User: Which surface of this alphaproteobacterial polyketide cyclase does the antibody Fv cover?

Target: MHELSLTRLIDAPREKLFRAWTDPALIPQWFCPPPWGVSEAHTDVRTGGSTLIVMRGPEGQEFPNRGVYLEVIPNEKIVFTDAYTEAWVPSEKPFMTGILTFEEEEGKTRYTAIVRHWTAEDLAQHEAMGFEQGWGIATDQLEALVKRI

Starting Fv: VH: DVQLQESGPSLVKPSQTLSLTCSVTGDSSKLFYWSWIRKFPGNRLEYMGFVDIFGSTAYNPSLKSRISITRDTSKNQYYLDLNSVTTEDTATYYCANYLSEYWGQGTLVTVSA VL: DIVLTQSPATLSVTPGNSVSLSCRASQSIGDKLHWYQQKSHESPRLLIKYVDQRMSGIPSRFSGSGSGTDFTLSINSVETEDFGMYFCQQTDDGHITFGGGTKLEIK

A model of the two together, with the target as the first chain:
């Protein structure tokens, strides 16, 4: 399996974590490590609904993350892939499928994020981009956000 | 784990460029940012700036006209260049990651005629 | 620039007693406030990130609180190994600054 994963026990209700991943007003507050930001967010949170998060760099670079939800279980699970766009149109170059779970654990949330890739090359490219620390920083920002909303 | 080690001159003359190297050993895939921080006599810390894995930088505005932070991914090294130094730039210089979870041991640089 | 003002500048305490260290920001920084410890002849060490997220390996006697402009680092039952300098740091909007520090010393 060509995957990367992160798990963290977060002292907040899973409803707040699910909201932070699904509310386009909240996504810009946590999703990108500095100096990167989110210039556009759209989430149609249902199976087959489209999602778009546009990352913008400090020099005006833009990287759209476009895809569809494969599975949405309110407050429990989100599965997203870039293999399709709206109306199940196949993408030209699928890169990953994300699997997010929010499990209640002794009044806290066990947050797990898994990213699966089609090839070992794509996994290696993702690792070389500093995914572990960048995603860890974003998760720190997520944890701080959900404790105050 | 990740280890960071500063290297470079311990003495620099005023008006010259201070150039330091940070060498990274261990699992460098755990680093997204490479930053420089300095500690002045009197225990004041100053965050100088960082460069990220994509080459994007953020510099302290008070240093922006004379600082450059660059990296060489093939050598697992990143660099500080501070132009036009004065005696006020005398400090212990540290390399670190973004929230400074990992720190080098620090290197004292004295700026003196 | 966002100025962080730490008080007191020096805090003398007998081991076993509890202390609170203050950090005040010149403008709201939300939750982007972090705490560092530096002992003599050592590199600084990150204790707490984002107000209250204790780093791995940091004893539970260290805790953080606050929001906006007013932040506190609390040390319950100070131990002899805790003496040294404490700095706050903010990372709001990408311009990063440190406070002037509080020296924690034995009474």
């Amino acid at each position: 399996m060509h995957e990367l994963s992160l798990t963290r026990l977060i002292d907040a209700p899973r409803e707040k974590l699910f909201r932070a991943w699904t509310d386009p007003a909240l996504i810009p507050q946590w999703f990108c490590p500095p100096p990167w930001g989110v210039s556009e967010a759209h989430t149609d949170v249902r199976t087959g609904g489209s999602t778009l998060i546009v990352m913008r760099g400090p020099e005006g670079q833009e990287f759209p993350n476009r895809g569809v939800y494969l599975e949405v279980i309110p407050n429990e699970k989100i599965v997203f892939t870039d293999a399709y766009t709206e109306a199940w149109v196949p993408s030209e170059k699928p890169f990953m499928t994300g699997i997010l779970t929010f499990e209640e654990e002794e009044g806290k949330t066990r947050y797990t994020a898994i990213v699966r890739h089609w090839t070992a090359e794509d996994l290696a490219q993702h690792e070389a981009m500093g995914f572990e620390q960048g995603w860890g920083i974003a998760t720190d920002q997520l944890e701080a956000l959900v404790k105050r909303i | 784990d990740v280890q960071l080690q500063e290297s470079g001159p311990s003495l620099v003359k005023p008006s010259q460029t201070l150039s330091l190297t940070c060498s990274v050993t261990g699992d460098s895939s755990k680093l997204f940012y490479w930053s420089w921080i300095r500690k002045f006599p009197g225990n004041r810390l100053e965050y100088m700036g960082f460069v990220d894995i994509f080459g994007s930088t953020a510099y302290n505005p008070s240093l922006k006209s004379r600082i450059s932070i660059t990296r060489d991914t093939s050598k697992n090294q990143y660099y500080l260049d501070l132009n036009s130094v004065t005696t006020e730039d005398t400090a212990t210089y540290y390399c670190a990651n973004y929230l400074s979870e990992y720190w080098g041991q620090g290197t004292l640089v004295t700026v003196s005629a | 620039d966002i100025v962080l003002t730490q008080s007191p500048a020096t805090l003398s305490v007998t081991p076993g007693n509890s202390v609170s260290l203050s950090c005040r920001a010149s403008q709201s920084i939300g939750d982007k406030l972090h705490w560092y410890q530096q002992k003599s002849h050592e590199s600084p060490r990150l204790l707490i990130k984002y107000v209250d997220q204790r780093m791995s390996g940091i004893p539970s006697r260290f805790s953080g609180s606050g929001s906006g402009t007013d932040f506190t680092l609390s040390i319950n039952s100070v131990e002899t190994e805790d003496f040294g300098m404490y700095f706050c740091q903010q990372t709001d909007d990408g311009h990063i600054t440190f406070g002037g520090g509080t020296k924690l010393e034995i009474k």

Advisor: The heavy chain covers the P33 to W36 loop and the stretch from M129 to I137, while the light chain meets the helix from D140 to R148. Numbering is sequential along each chain, and residues without a heavy or light label are the target's. All structures and outcomes here are predictions, with no affinity measurements behind them.

User: Heavy K30 rests against E132, and heavy I53 against M129. Does changing heavy K to L at position 30 and I to L at 53 weaken or strengthen the grip?

Advisor: It weakens the predicted grip greatly, leaving no reliable pose. Losing a positive charge beside acidic E132 may contribute.

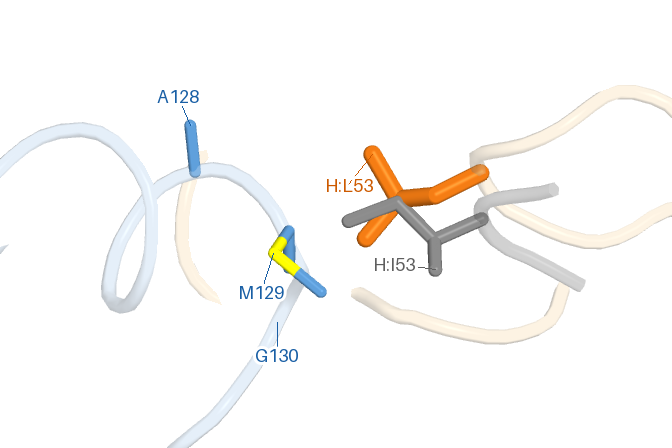
Heavy I to L at position 53 near M129, with the old side chain gray, the new one orange and target residues blue. Dashes in these pictures mark polar contacts in a single prediction; the text follows the consensus of the predictions, so the two can differ.

User: Take heavy K to Q at position 30, heavy F to S at 32 and light Y to R at 50. Heavy K30 touches E132; heavy F32 covers P33, G130, Q133 and G134; light Y50 covers D140, Q141 and A144. Does this variant outperform the baseline?

Advisor: No, it is predicted to underperform badly, with uncertain placement. Removing both rings may cost packing.

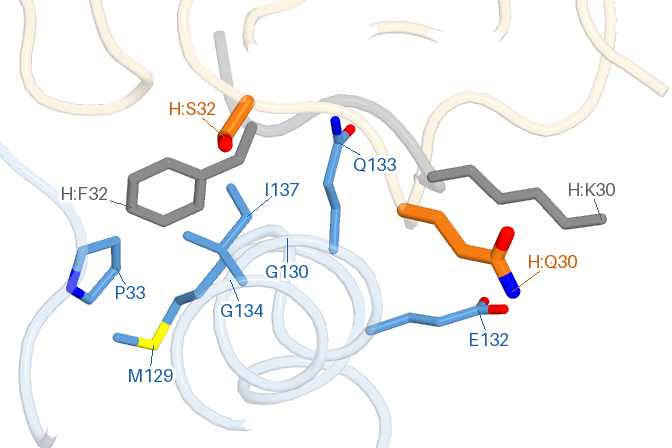
Heavy F to S at position 32 and K to Q at 30, near P33, E132 and Q133.

User: Heavy I53 touches M129, while light G30 and light G94 make no steady contact. Is affinity lost or gained with heavy I to T at position 53, light G to S at 30 and light G to N at 94?

Advisor: Predicted affinity rises, and this becomes the baseline. Heavy T53 still packs against M129 and adds a hydrogen bond to its backbone, which isoleucine's side chain cannot make. Light S30 hydrogen-bonds to R148, and light N94 reaches P35. Any of these could contribute.

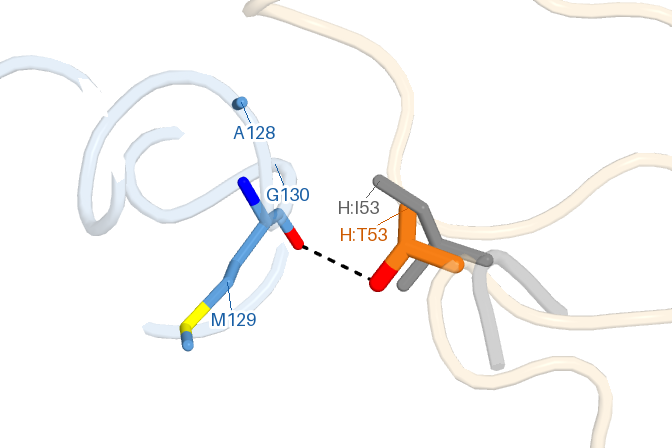
Heavy I to T at position 53, beside A128, M129 and G130.

User: Assess heavy T to I at position 53, light S to G at 30 and light Q to R at 53. The old residues hydrogen-bond to the M129 backbone, R148 and the D140 backbone, respectively.

Advisor: Expect a large loss of affinity, with no dependable pose. The reversions remove hydrogen-bonding hydroxyls, and arginine may fit poorly so near R8 and K147.

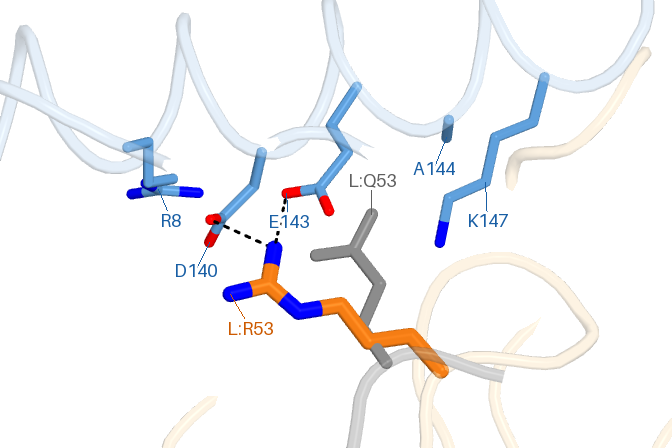
Light Q to R at position 53, near R8, D140, E143 and K147.

User: Heavy D52 hydrogen-bonds to W36, and light D52 forms a salt bridge with K147. Should heavy D to G at position 52 with light D to A at 52 be avoided?

Advisor: Yes, predicted binding drops sharply and the placement becomes unclear. Neither replacement can supply those carboxylate interactions.

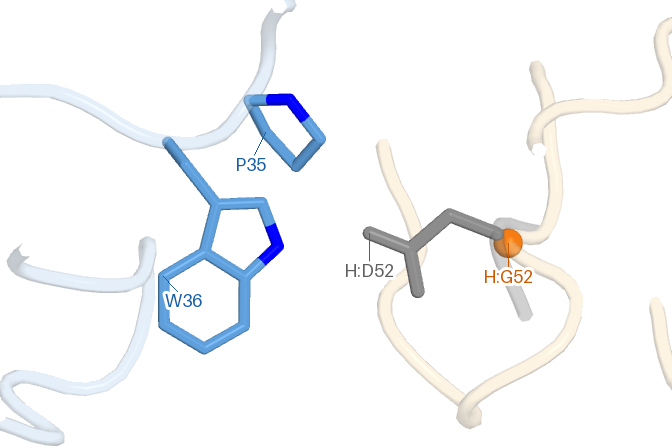
Heavy D to G at position 52, beside P35 and W36.

User: Heavy S56 touches P58, light D31 pairs with R148, and light K49 with D140. Is binding worse with heavy S to E at position 56, light D to L at 31 and light K to G at 49?

Advisor: Yes, much worse in the prediction, which finds no convincing pose. Removing the salt bridges is a plausible cause.

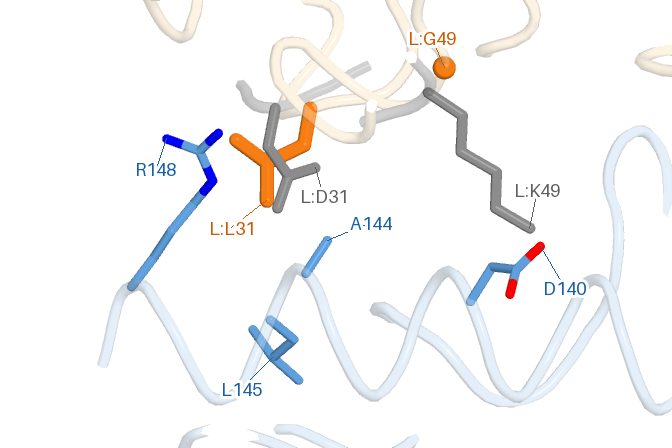
Light D to L at position 31 and K to G at 49, near D140 and R148.

User: Consider heavy D to K at position 52, heavy Y to D at 98 and light Y to L at 50. The old residues contact W36, the P34 and I137 patch, and the helix around Q141, respectively. Weaker or stronger?

Advisor: Far weaker, as modelled, with no settled pose. Lysine cannot accept a hydrogen bond from W36, and aspartate probably suits the nonpolar patch poorly.

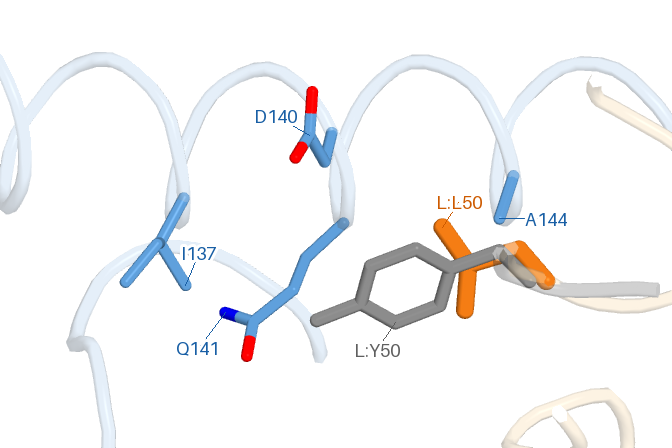
Light Y to L at position 50, near D140, Q141 and A144.

User: Heavy T53 bonds to the M129 backbone, heavy Y98 covers P34 and I137, and light K49 pairs with D140. Does heavy T to P at position 53, with heavy Y to F at 98 and light K to R at 49, beat the baseline?

Advisor: No, it is predicted to fall far short, and its pose is unreliable. The ring and charge survive, but proline lacks the hydroxyl and may distort the loop.

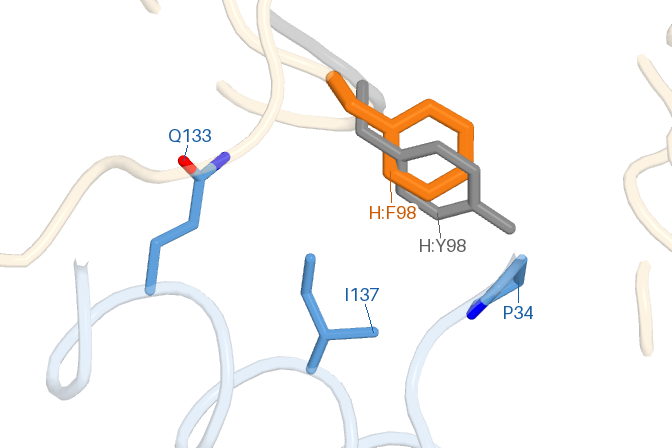
Heavy Y to F at position 98, near P34, Q133 and I137.

User: Heavy F54 lies against W36 and M129, and light K49 against D140. Does affinity fall or rise with heavy F to Y at position 54 and light K to F at 49?

Advisor: Computed affinity falls steeply, with no trustworthy pose. Phenylalanine cannot balance the charge of D140, though the added heavy-chain hydroxyl could also matter.

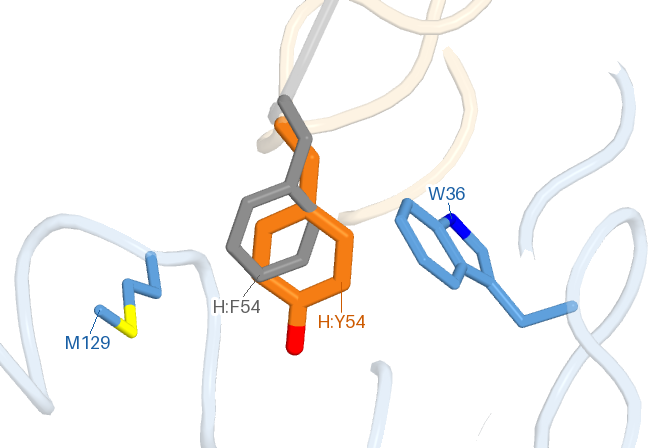
Heavy F to Y at position 54, beside W36 and M129.

User: Assess heavy D to N at position 27, F to S at 50 and S to D at 56. Heavy D27 sits near like-charged E132, heavy F50 touches P35, and heavy S56 touches P58.

Advisor: A large loss of affinity is predicted, and placement is uncertain. Any relief of repulsion may be outweighed by putting polar groups against the prolines.

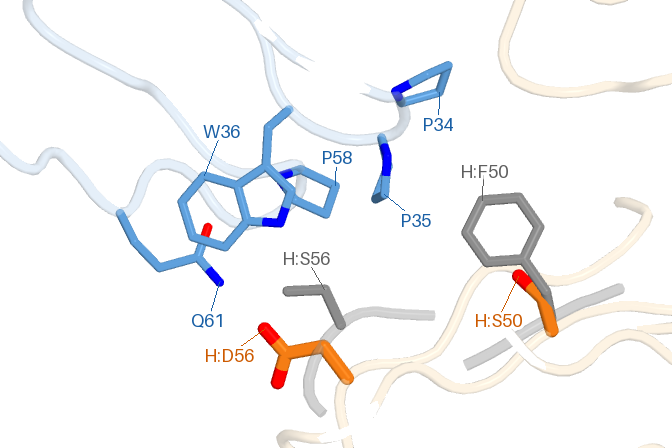
Heavy S to D at position 56 and F to S at 50, near P35, W36 and P58.

User: Heavy Y33 covers P33, P34 and I137 and hydrogen-bonds to the P34 backbone; light Y50 lies along D140, Q141 and A144. Should I avoid heavy Y to F at position 33 with light Y to S at 50?

Advisor: Yes, modelled binding drops heavily, without a clear pose. Phenylalanine lacks the hydroxyl for that bond, and serine probably leaves the helix uncovered.

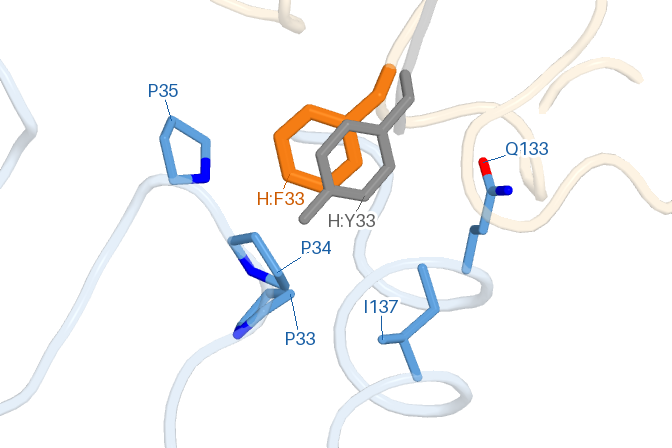
Heavy Y to F at position 33, near P33, P34 and I137.

User: Light D31 pairs with R148, and light Y50 packs around Q141. Is the variant with light D to Q at position 31 and Y to K at 50 a worse binder?

Advisor: Yes, it is predicted to be far worse, with no firm placement. Polarity alone may not replace a salt bridge and a flat ring.

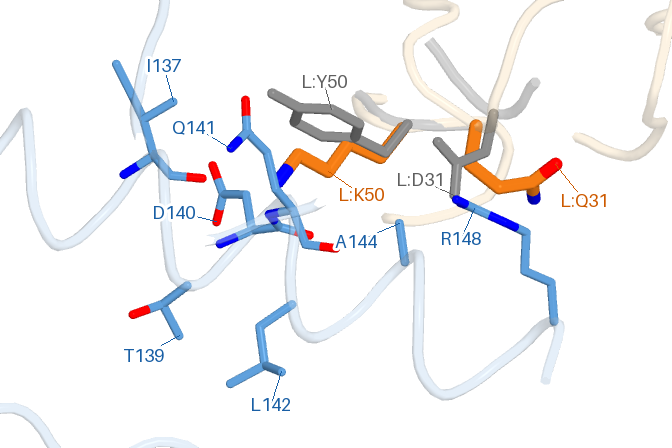
Light Y to K at position 50 and D to Q at 31, near D140, Q141 and R148.

User: Heavy F32 covers P33, G130, Q133 and G134, and heavy S56 touches P58. Does heavy F to R at position 32 with S to V at 56 loosen or tighten the grip?

Advisor: It tightens the predicted grip, giving a new baseline. Heavy R32 gives up P33 but keeps the other contacts, including a backbone hydrogen bond to Q133. Heavy V56 reaches P35 and W36 as well as P58, plausibly because valine suits that nonpolar surface. The gain comes despite light S30 losing its bond to R148, and neither mutation can be credited alone.

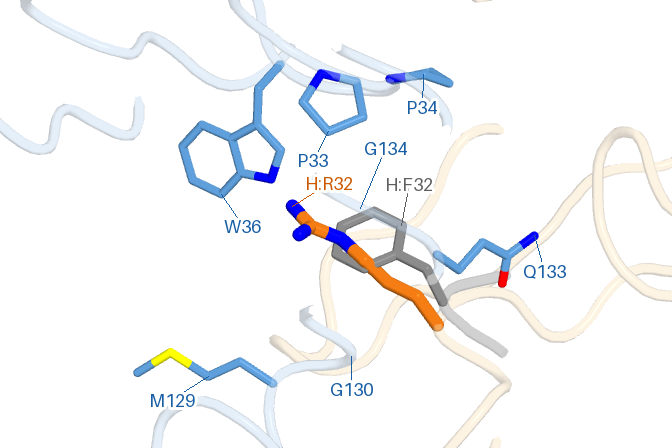
Heavy F to R at position 32, near P33, G130, Q133 and G134.

User: Heavy R32 lies against G130, Q133 and G134, and light Y50 now hydrogen-bonds to Q141. Does heavy R to S at position 32 with light Y to L at 50 outperform this baseline?

Advisor: No, its predicted binding is much poorer and its pose unresolved. Leucine cannot make that bond, and serine offers less packing.

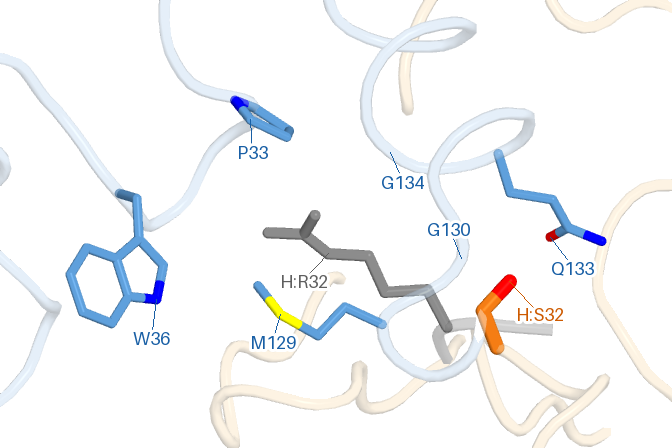
Heavy R to S at position 32, near G130, Q133 and G134.

User: Heavy R32 packs around Q133, and heavy F50 against P34 and P35. Is affinity lost or gained with heavy R to G at position 32 and F to L at 50?

Advisor: Neither, by the prediction, so the baseline stays. Heavy G32 keeps the backbone bond to Q133 and heavy L50 still touches P35, although heavy Y33 loses its hold on P34. The side chain at heavy 32 thus seems dispensable, which points toward light Y50 as the costlier loss in the previous variant.

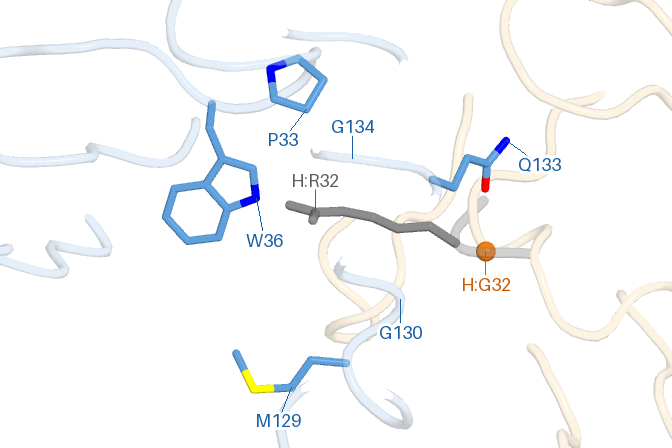
Heavy R to G at position 32, near G130, Q133 and G134.

User: Heavy L31 only grazes G130 and Q133, while heavy Y33 contacts P34, Q133 and I137. Assess heavy L to Y at position 31 with Y to K at 33.

Advisor: Expect much lower affinity, with no credible pose. Lysine probably suits P34 and I137 poorly, and the new tyrosine may crowd the interface.

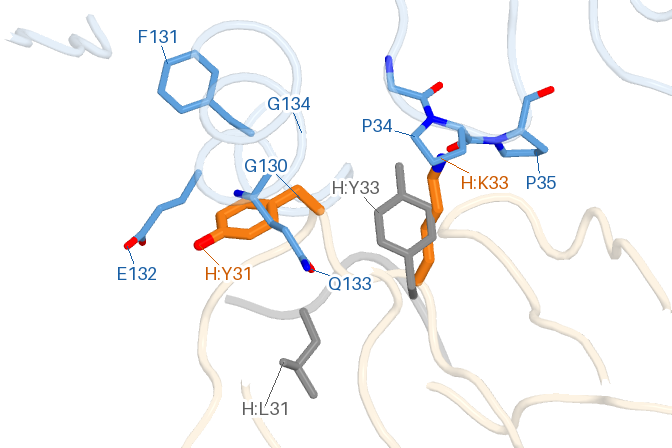
Heavy Y to K at position 33 and L to Y at 31, near P34, G130 and Q133.

User: Light K49 forms a salt bridge with D140, and light Q53 bonds to its backbone. Should light K to N at position 49 with Q to K at 53 be avoided?

Advisor: Yes, predicted binding falls a long way and placement is doubtful. Moving the positive charge apparently does not preserve the hold on D140.

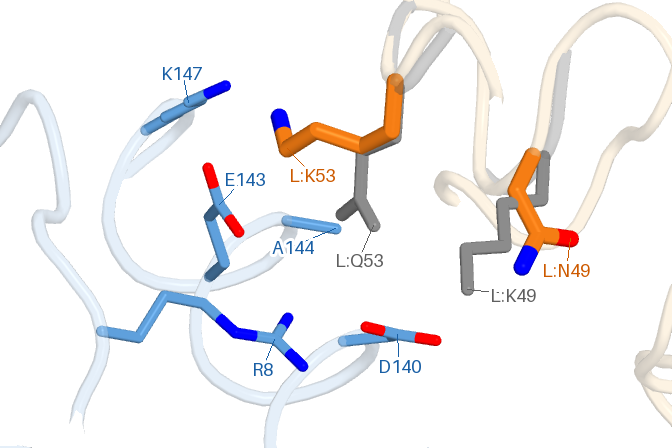
Light Q to K at position 53 and K to N at 49, near R8, D140 and K147.

User: Which design is best overall?

Advisor: The one carrying heavy R32, T53 and V56 with light S30 and N94. It is predicted to bind far better than the start, with a confidently modelled interface.

Final Fv: VH: DVQLQESGPSLVKPSQTLSLTCSVTGDSSKLRYWSWIRKFPGNRLEYMGFVDTFGVTAYNPSLKSRISITRDTSKNQYYLDLNSVTTEDTATYYCANYLSEYWGQGTLVTVSA VL: DIVLTQSPATLSVTPGNSVSLSCRASQSISDKLHWYQQKSHESPRLLIKYVDQRMSGIPSRFSGSGSGTDFTLSINSVETEDFGMYFCQQTDDNHITFGGGTKLEIK

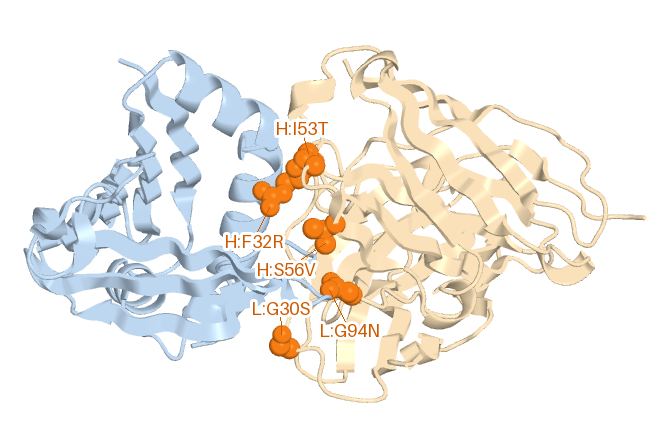
The final complex, with the target pale blue, the binder pale orange and side chains that differ from the start as orange spheres.

User: What does this target want from a binder?

Advisor: Around the proline-rich loop, the predictions favor rings and nonpolar side chains: heavy Y33 and Y98 over P34 and I137, heavy F or L at 50 against P35, and heavy V56 between P35, W36 and P58. Hydrogen-bonding groups complete that hold, with heavy D52 at W36, heavy T53 at the M129 backbone and light N94 at the P35 backbone. Heavy 32 appears to need its backbone bond to Q133 more than a particular side chain.

Along the helix, they favor light Y50 against Q141, light Q53 at the D140 backbone, and complementary charges: light K49 with D140, light D52 with K147 and light D31 with R148. They disfavor removing those charges, replacing light Y50 or heavy Y33, and putting acids at heavy 56. Since every variant combines mutations, each single-position preference remains an inference.